# A nanobody at the pocket of a peptidylprolyl isomerase

The target was a peptidylprolyl isomerase, or one domain of it, from the fungal group leotiomyceta. Such enzymes interconvert the cis and trans forms of peptide bonds preceding proline. The site was a pocket lined with aromatic side chains and bordered by loops, and the binder was a nanobody of 116 residues.

Target sequence: MATQLNKKLNQAGNGTDFPKAGDTITMAYTGWLHEPSKADADFKGNQFDSSVGRGDFQTRIGVGQVIQGWDQLVPQMSLGEKATLTIPGNLAYGDRGYPGLIPKNATLIFDVHLKAINNKKA

Starting nanobody: QLQLVESGGGLVQAGGSLRLSCTASGSTSVMGWFRQGPGKEREFVAVIFIIGGNTYYVDSVKGRFTISRDNAKNTLYLQMNSLKSEDTAVYYCAAGEILDRGARYWGKGTRVTVSS

All structures and outcomes were computed, with predicted complexes rather than assays deciding each comparison. Numbering runs sequentially along each chain, not by an antibody scheme, and residues are the binder's unless marked as the target's. Each trial modified the current lead, the best design up to that point, and substitutions were carried forward only where stated.

## The rim and the central pocket

Trial 1 combined p.Phe49Asn and p.Asp100Ile. Phe49 had rested against target Tyr98, Gly100 and Leu101, while Asp100 had grazed target Phe57, Thr59, Gln65 and Val66. In this variant, the predicted hold on the target was weaker. No reliable binding pose emerged, but replacing an aromatic ring with a small amide plausibly cost hydrophobic contact.

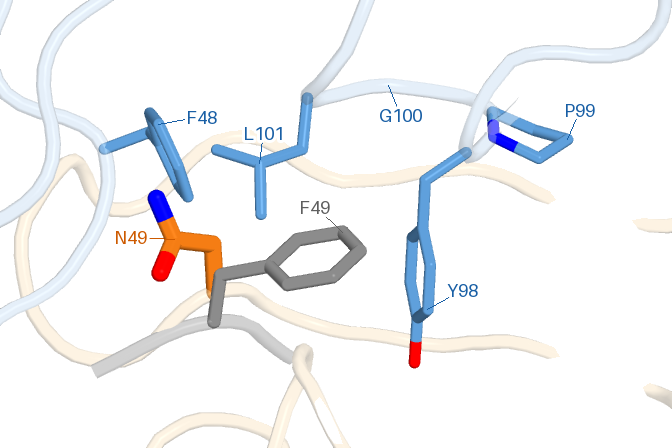
The p.Phe49Asn site, with the old side chain gray, the new one orange, and target residues including Tyr98, Gly100 and Leu101 blue. Throughout, dashed lines are the polar contacts of just the one model drawn; the text follows the consensus of the predictions, so the two can differ.

Trial 2 paired p.Thr28Lys with p.Ile51Leu. Thr28 had brushed target Arg54, and Ile51 had lain against target Phe48, Asp49 and Ser50. With both present, the hold was predicted to tighten, and this variant became the current lead. Lys28 still only brushed that arginine, while Leu51 met target Gln47 and Asp49. Leucine's shape may have suited this rim, although the contacts did not clearly explain the gain: Leu99 and Arg104 lost their hydrogen bonds to target Ile67 and Gln58, respectively.

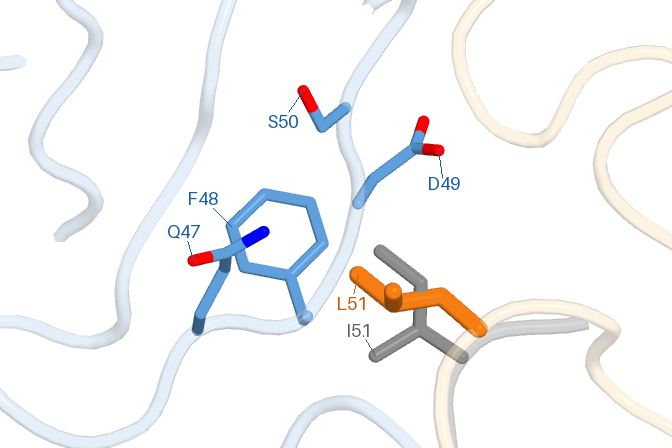
The p.Ile51Leu site beside target Gln47, Phe48, Asp49 and Ser50.

Trial 3 introduced p.Lys28Glu and p.Leu99Met. Lys28 had skimmed target Arg54, and Leu99 had occupied the pocket formed by target Tyr29, Phe57, Ile67, Trp70 and Phe110. Against the current lead, predicted binding was far weaker. The complex could not be modelled with confidence, but flexible methionine may have filled the pocket less snugly than branched leucine.

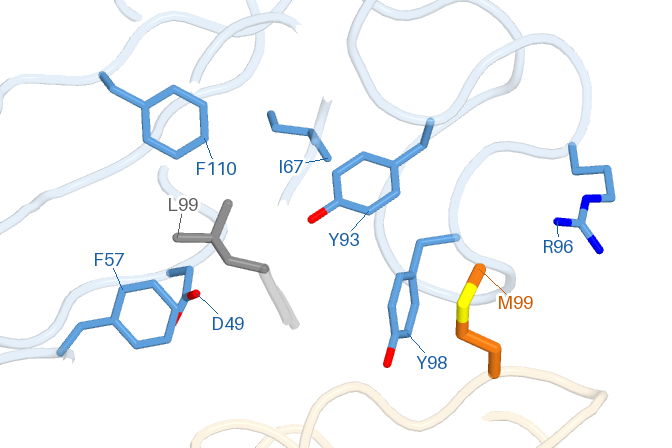
The p.Leu99Met variant laid onto the earlier design's pose, near target Phe57, Ile67 and Phe110.

## The edge around target Thr59 and Gln65

Trial 4 brought together p.Lys28Thr, p.Asp100Glu and p.Ala103Phe. Lys28 had grazed target Arg54, Asp100 had leaned on target Phe57, and Ala103 had lacked a steady partner. The model suggested higher affinity than before, and all three were carried forward. Glu100 kept the packing and hydrogen-bonded to target Thr59 and Gln65, while Thr28 and Phe103 made only glancing contacts. Leu99 and Arg104 regained their lost bonds, and Arg101 gained one to the backbone of target Gly64. Glutamate's extra methylene probably helped it reach polar partners, though its effect was not isolated.

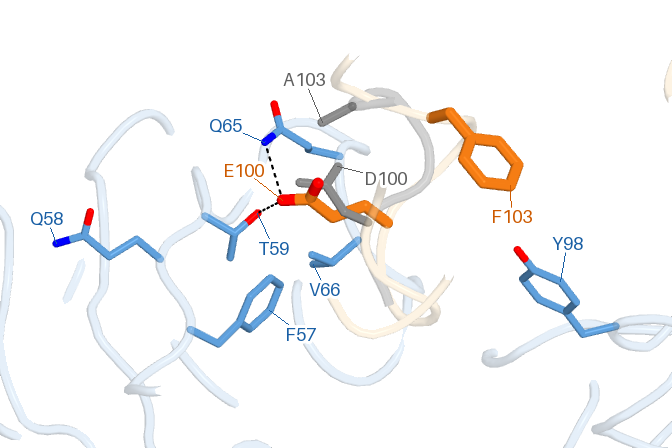
The p.Asp100Glu and p.Ala103Phe sites with target Phe57, Thr59, Gln65 and Tyr98.

Trial 5 tested p.Thr28Leu with p.Glu100Asp. Thr28 had brushed target Arg54, and Glu100 had bonded to target Thr59 and Gln65. The prediction placed this variant far below the current lead. Leu28 stayed peripheral, Asp100 retained only the contact with target Phe57, and Leu51 left target Gln47. Since aspartate preserves the charge, the likely problem was reach.

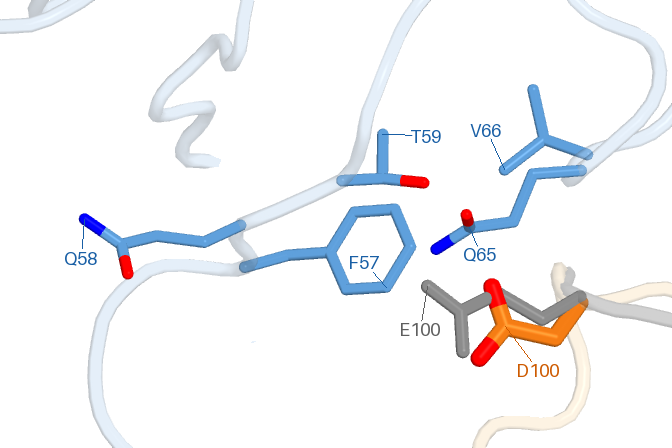
The p.Glu100Asp site facing target Phe57, Thr59 and Gln65.

Trial 6 combined p.Glu100Gln and p.Arg101Phe. Beside Glu100 and its polar contacts, Arg101 had hydrogen-bonded to the backbone of target Gly64 and Gln65. For this variant, the computed strength of binding shrank. Gln100 bonded to target Thr59 but not Gln65, Phe101 instead packed against target Ile67 and Tyr93, and Arg104 lost its bond. The new packing apparently did not repay the lost hydrogen bonds.

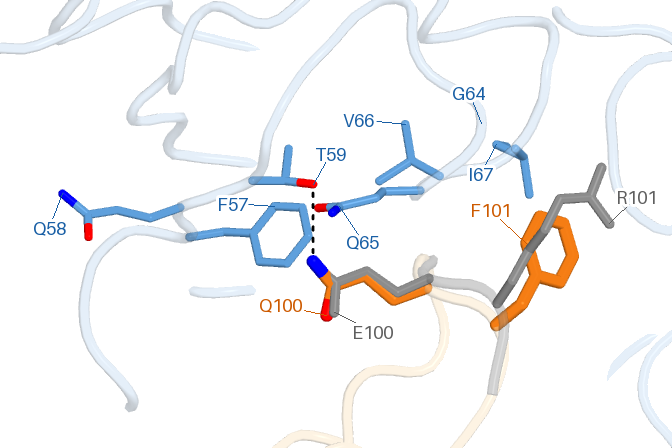
The p.Glu100Gln and p.Arg101Phe sites with target Thr59, Gly64, Gln65 and Ile67.

Trial 7 paired p.Leu51Ile with p.Glu100Phe. Leu51 had touched target Gln47 and Asp49, and Glu100 had linked target Thr59 and Gln65. In this variant, the modelled hold was weaker. Ile51 met target Asp49 and Ser50, while Phe100 lay against target Phe57 and Gln65. A phenyl ring cannot replace glutamate's hydrogen bonds, which may explain the decline, although the reversion at 51 could also have contributed.

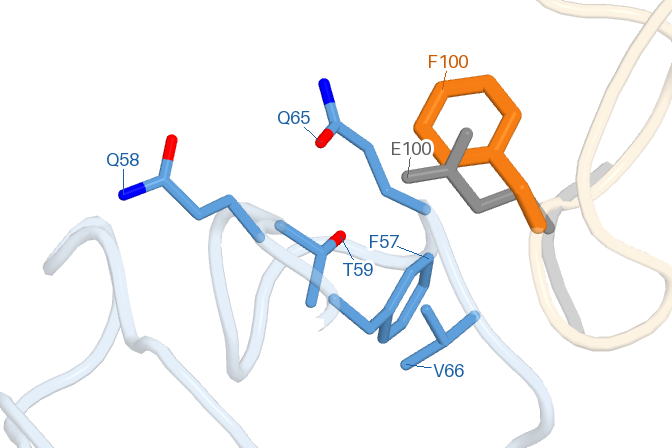
The p.Glu100Phe site beside target Phe57, Thr59 and Gln65.

## The CDR3 loop and its neighbours

Trial 8 introduced p.Phe49Val, p.Leu99Ile and p.Arg104Lys. Phe49 had covered target Tyr98, Gly100 and Leu101, Leu99 had filled the pocket, and Arg104 had bonded to the backbone of target Gln58. With all three present, the hold was predicted to loosen sharply. Ile99 kept leucine's partners, but Val49 reached only target Leu101, Lys104 made no hydrogen bond, and Asn54, Glu100 and Arg101 each lost a bond. The damage therefore seemed to lie mainly around the pocket's edges.

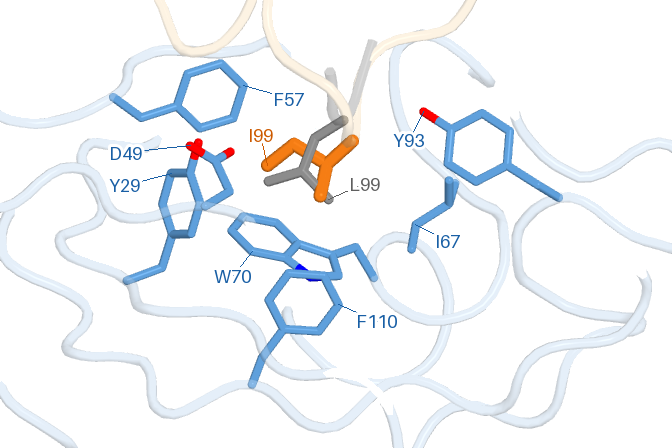
The p.Leu99Ile site among target Tyr29, Phe57, Ile67, Trp70 and Phe110.

Trial 9 tested p.Ser29Gly with p.Ile98Val. Ser29 had skimmed target Asp49 and Arg54. Ile98 had nestled among target Phe48, Asp49, Tyr98 and Leu101, its backbone bonded to target Tyr93. Compared with the current lead, predicted binding was weaker. Val98 kept those partners, but hydrogen bonds to target Gln58, Thr59 and Gly64 disappeared elsewhere. A smaller side chain at 98, or a flexible glycine at 29, may have unsettled the loops.

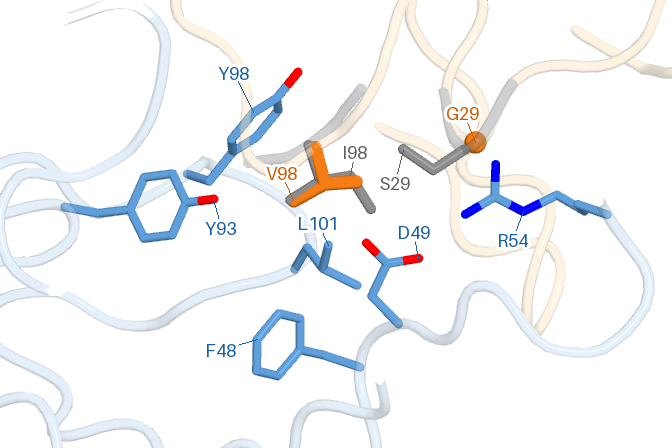
The p.Ile98Val and p.Ser29Gly sites with target Phe48, Asp49, Arg54 and Tyr98.

Trial 10 combined p.Asn54Tyr and p.Glu100Tyr. Asn54 had bonded to the backbone of target Gly100, and Glu100 to target Thr59 and Gln65. The model suggested much lower affinity than before. Tyr54 traded its bond for packing against target Gly100 and Leu101, Tyr100 bonded only to target Gln65, and Glu97 lost its salt bridge to target Arg54. The bulky rings probably disturbed polar contacts worth more than the surface they added.

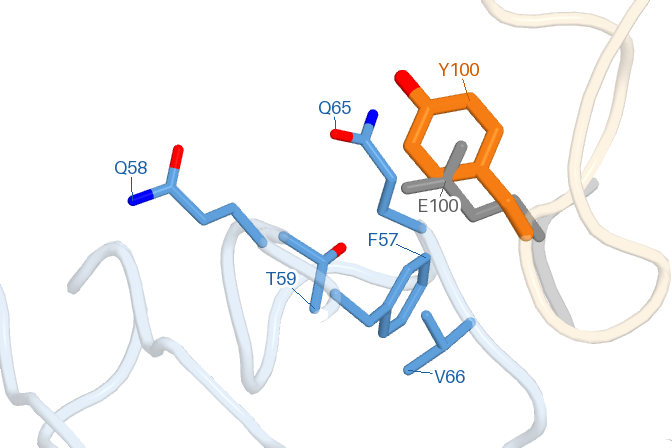
The p.Glu100Tyr site next to target Phe57, Thr59 and Gln65.

Trial 11 paired p.Ser27Phe with p.Glu97Gly. Ser27 had grazed target Arg54, while Glu97 had formed the salt bridge with it and leaned on target Phe57. The prediction put the variant far below the current lead. Its pose was uncertain, but glycine removes the charge and frees the backbone, and either could have been costly.

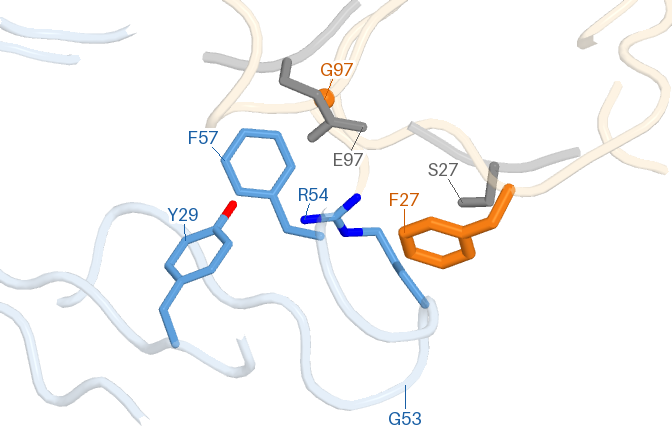
The p.Glu97Gly and p.Ser27Phe variant laid onto the earlier design's pose, near target Arg54 and Phe57.

Trial 12 introduced p.Ile98Tyr and p.Arg104Leu. Ile98 had sat among target Phe48, Asp49, Tyr98 and Leu101, and Arg104 had bonded to target Gln58. For this variant, computed binding strength fell steeply. No dependable pose was found. Tyrosine may have been too large for the space, and leucine's side chain cannot donate a hydrogen bond.

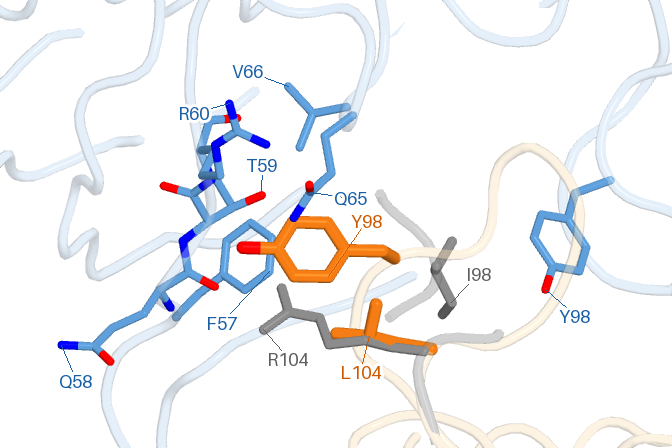
The p.Ile98Tyr and p.Arg104Leu variant laid onto the earlier design's pose, with target Phe57, Gln58 and Tyr98.

## The CDR2 flank

Trial 13 tested p.Ser29Gly with p.Tyr56Val. Ser29 had lightly touched target Asp49 and Arg54, and Tyr56 had lain against target Pro99 and Gly100. In this variant, the predicted hold was weaker. Val56 scarcely reached that loop, Gly29 only grazed target Arg54, and Arg101 lost its bond to target Gly64. Aromatic rings pack well against proline, so losing one plausibly hurt, though the glycine may have shared responsibility.

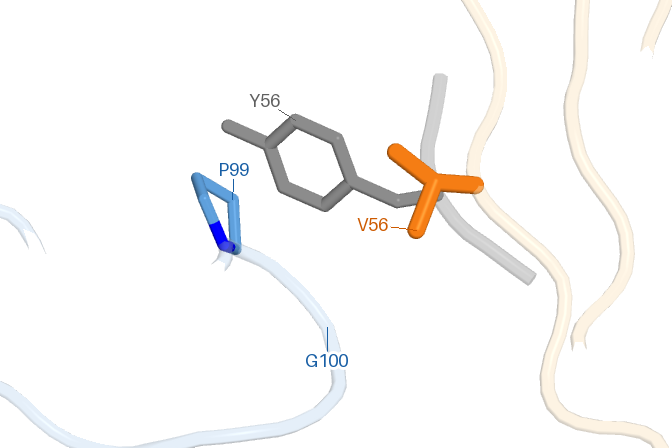
The p.Tyr56Val site opposite target Pro99 and Gly100.

Trial 14 combined p.Leu51Val and p.Ile98Pro. Leu51 had met target Gln47 and Asp49, while Ile98 had supplied both packing and a backbone bond to target Tyr93. With both present, the hold was expected to loosen greatly. The binder could not be placed reliably. Proline restricts the backbone and lacks an amide hydrogen, so it may have distorted the loop entering the pocket.

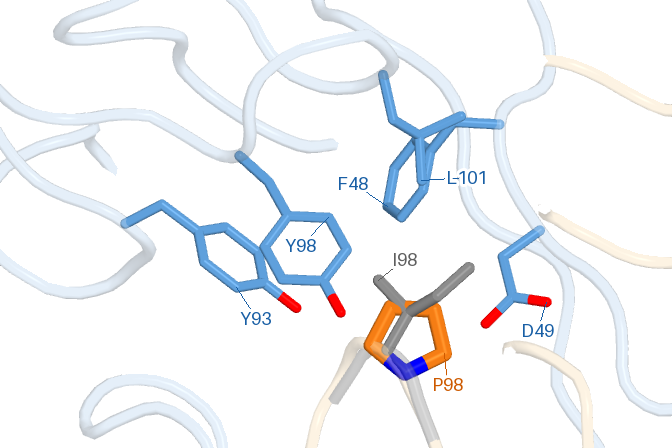
The p.Ile98Pro site with target Phe48, Tyr93, Tyr98 and Leu101.

Trial 15 brought together p.Ser27Asp, p.Leu51Phe and p.Tyr56Phe. Ser27 had brushed target Arg54, Leu51 had touched target Gln47 and Asp49, and Tyr56 had covered target Pro99 and Gly100. Predicted binding was about equivalent to that of the current lead, which stayed in place. Asp27 packed against target Arg54, Phe51 added target Phe48, and Phe56 kept tyrosine's partners. The hydroxyl at 56 seemed dispensable, although opposing effects might have cancelled.

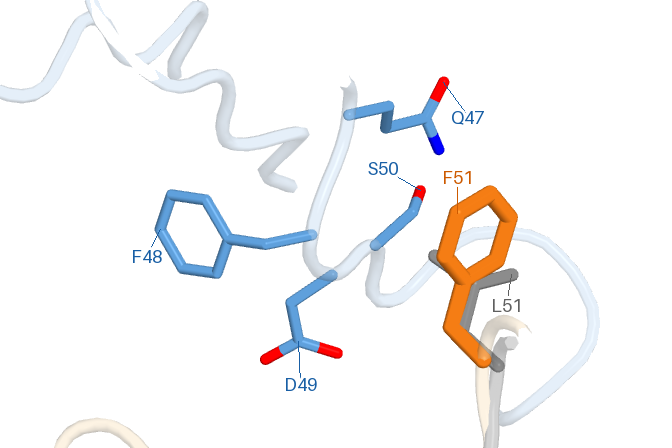
The p.Leu51Phe site beside target Gln47, Phe48 and Asp49.

Trial 16 paired p.Ser27Ile with p.Gly52Thr. Ser27 had skimmed target Arg54, and Gly52 had made no steady contact. The model suggested higher affinity than before, and both joined the current lead. Ile27 packed against target Arg54, and Thr52 against target Phe48 and Leu101, although Arg101 lost its bond to target Gly64. Either larger side chain, or both, probably helped by filling unused space.

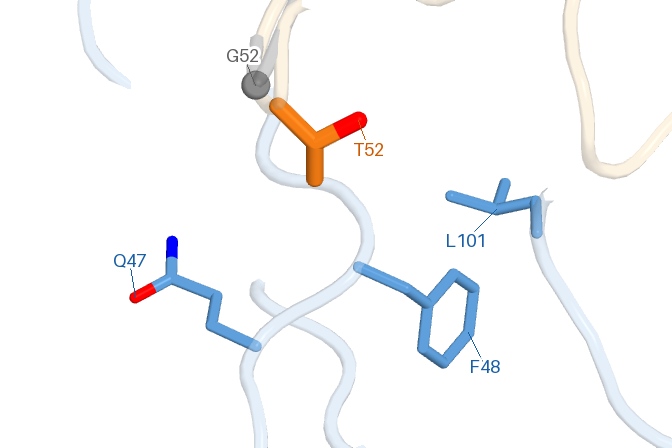
The p.Gly52Thr site near target Gln47, Phe48 and Leu101.

## The aromatic lining

Trial 17 introduced p.Glu97Ile and p.Leu99Trp. Glu97 had paired with target Arg54, and Leu99 had occupied the pocket. The prediction ranked this variant far below the current lead. Trp99 kept leucine's partners and added target Val66 and a backbone bond to target Tyr93, while Ile97 touched only target Phe57. The lost salt bridge, crowding by tryptophan, or both may have outweighed the added contacts.

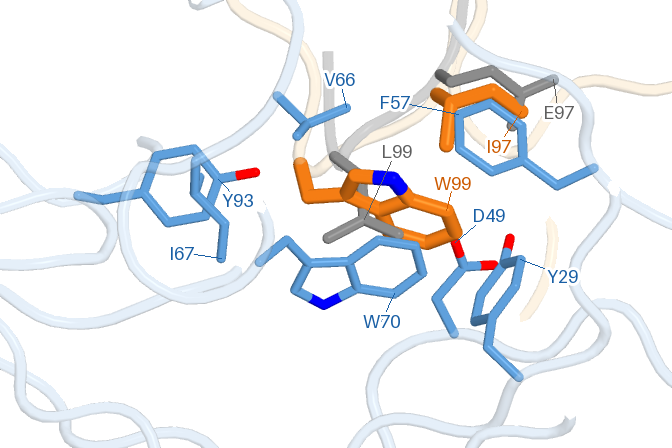
The p.Leu99Trp and p.Glu97Ile sites with target Tyr29, Phe57, Val66 and Trp70.

Trial 18 tested p.Ile98Asn with p.Leu99Ile. Ile98 had rested among target Phe48, Asp49, Tyr98 and Leu101, and Leu99 had filled the pocket, its backbone bonded to target Ile67. For this variant, computed binding strength dropped sharply. No trustworthy pose emerged. Ile99 had kept the pocket contacts in trial 8, so a polar asparagine in largely hydrophobic surroundings was a plausible cause, though not an isolated one.

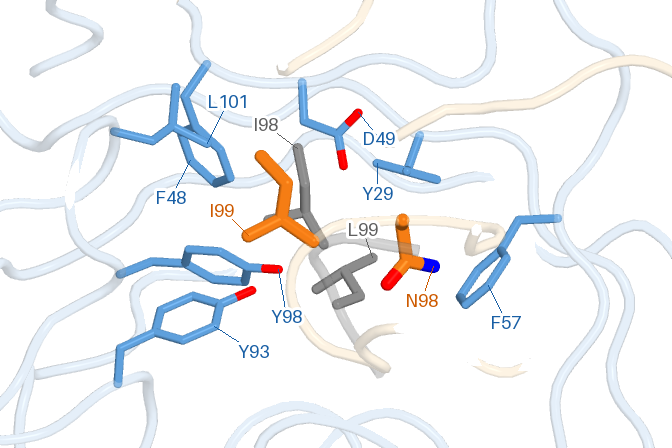
The p.Leu99Ile and p.Ile98Asn variant laid onto the earlier design's pose, near target Tyr29, Phe48, Phe57 and Tyr98.

## The interface as a whole

The best design came from trial 16. It differed from the start by p.Ser27Ile, p.Ile51Leu, p.Gly52Thr, p.Asp100Glu and p.Ala103Phe, and was predicted to bind far better, with a confidently modelled interface.

Final nanobody: QLQLVESGGGLVQAGGSLRLSCTASGITSVMGWFRQGPGKEREFVAVIFILTGNTYYVDSVKGRFTISRDNAKNTLYLQMNSLKSEDTAVYYCAAGEILERGFRYWGKGTRVTVSS

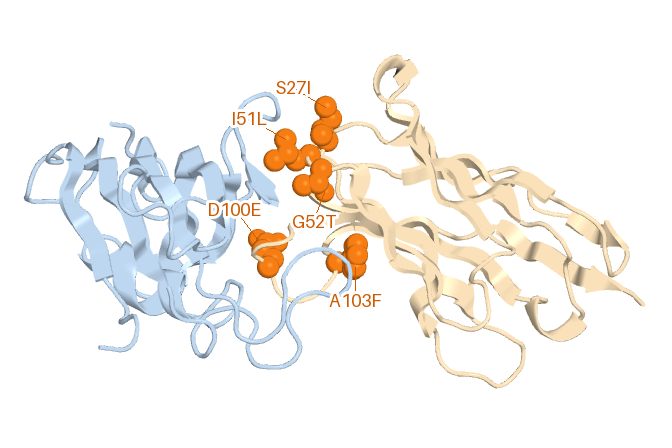
The whole final complex, with the target pale blue, the binder pale orange and the side chains that differ from the start as orange spheres.

The predictions favored an aliphatic core, with Leu99 in the aromatic pocket and Ile98 against target Phe48, Tyr98 and Leu101. Around it they favored long, charged side chains: Glu97 pairing with target Arg54, Glu100 reaching target Thr59, and Arg101 and Arg104 lying along the target's backbone. On the flanks, they preferred aromatic rings at 49 and 56, a hydrogen-bonding Asn54, and packing from Ile27, Leu51 and Thr52, with phenylalanine apparently tolerated at 51.

They disfavored variants that reshaped 98 or 99, removed the charge at 97, shortened or neutralized Glu100, or exchanged hydrogen bonds for bulky rings. Because substitutions were always tested in groups, these preferences for individual positions remain inferences.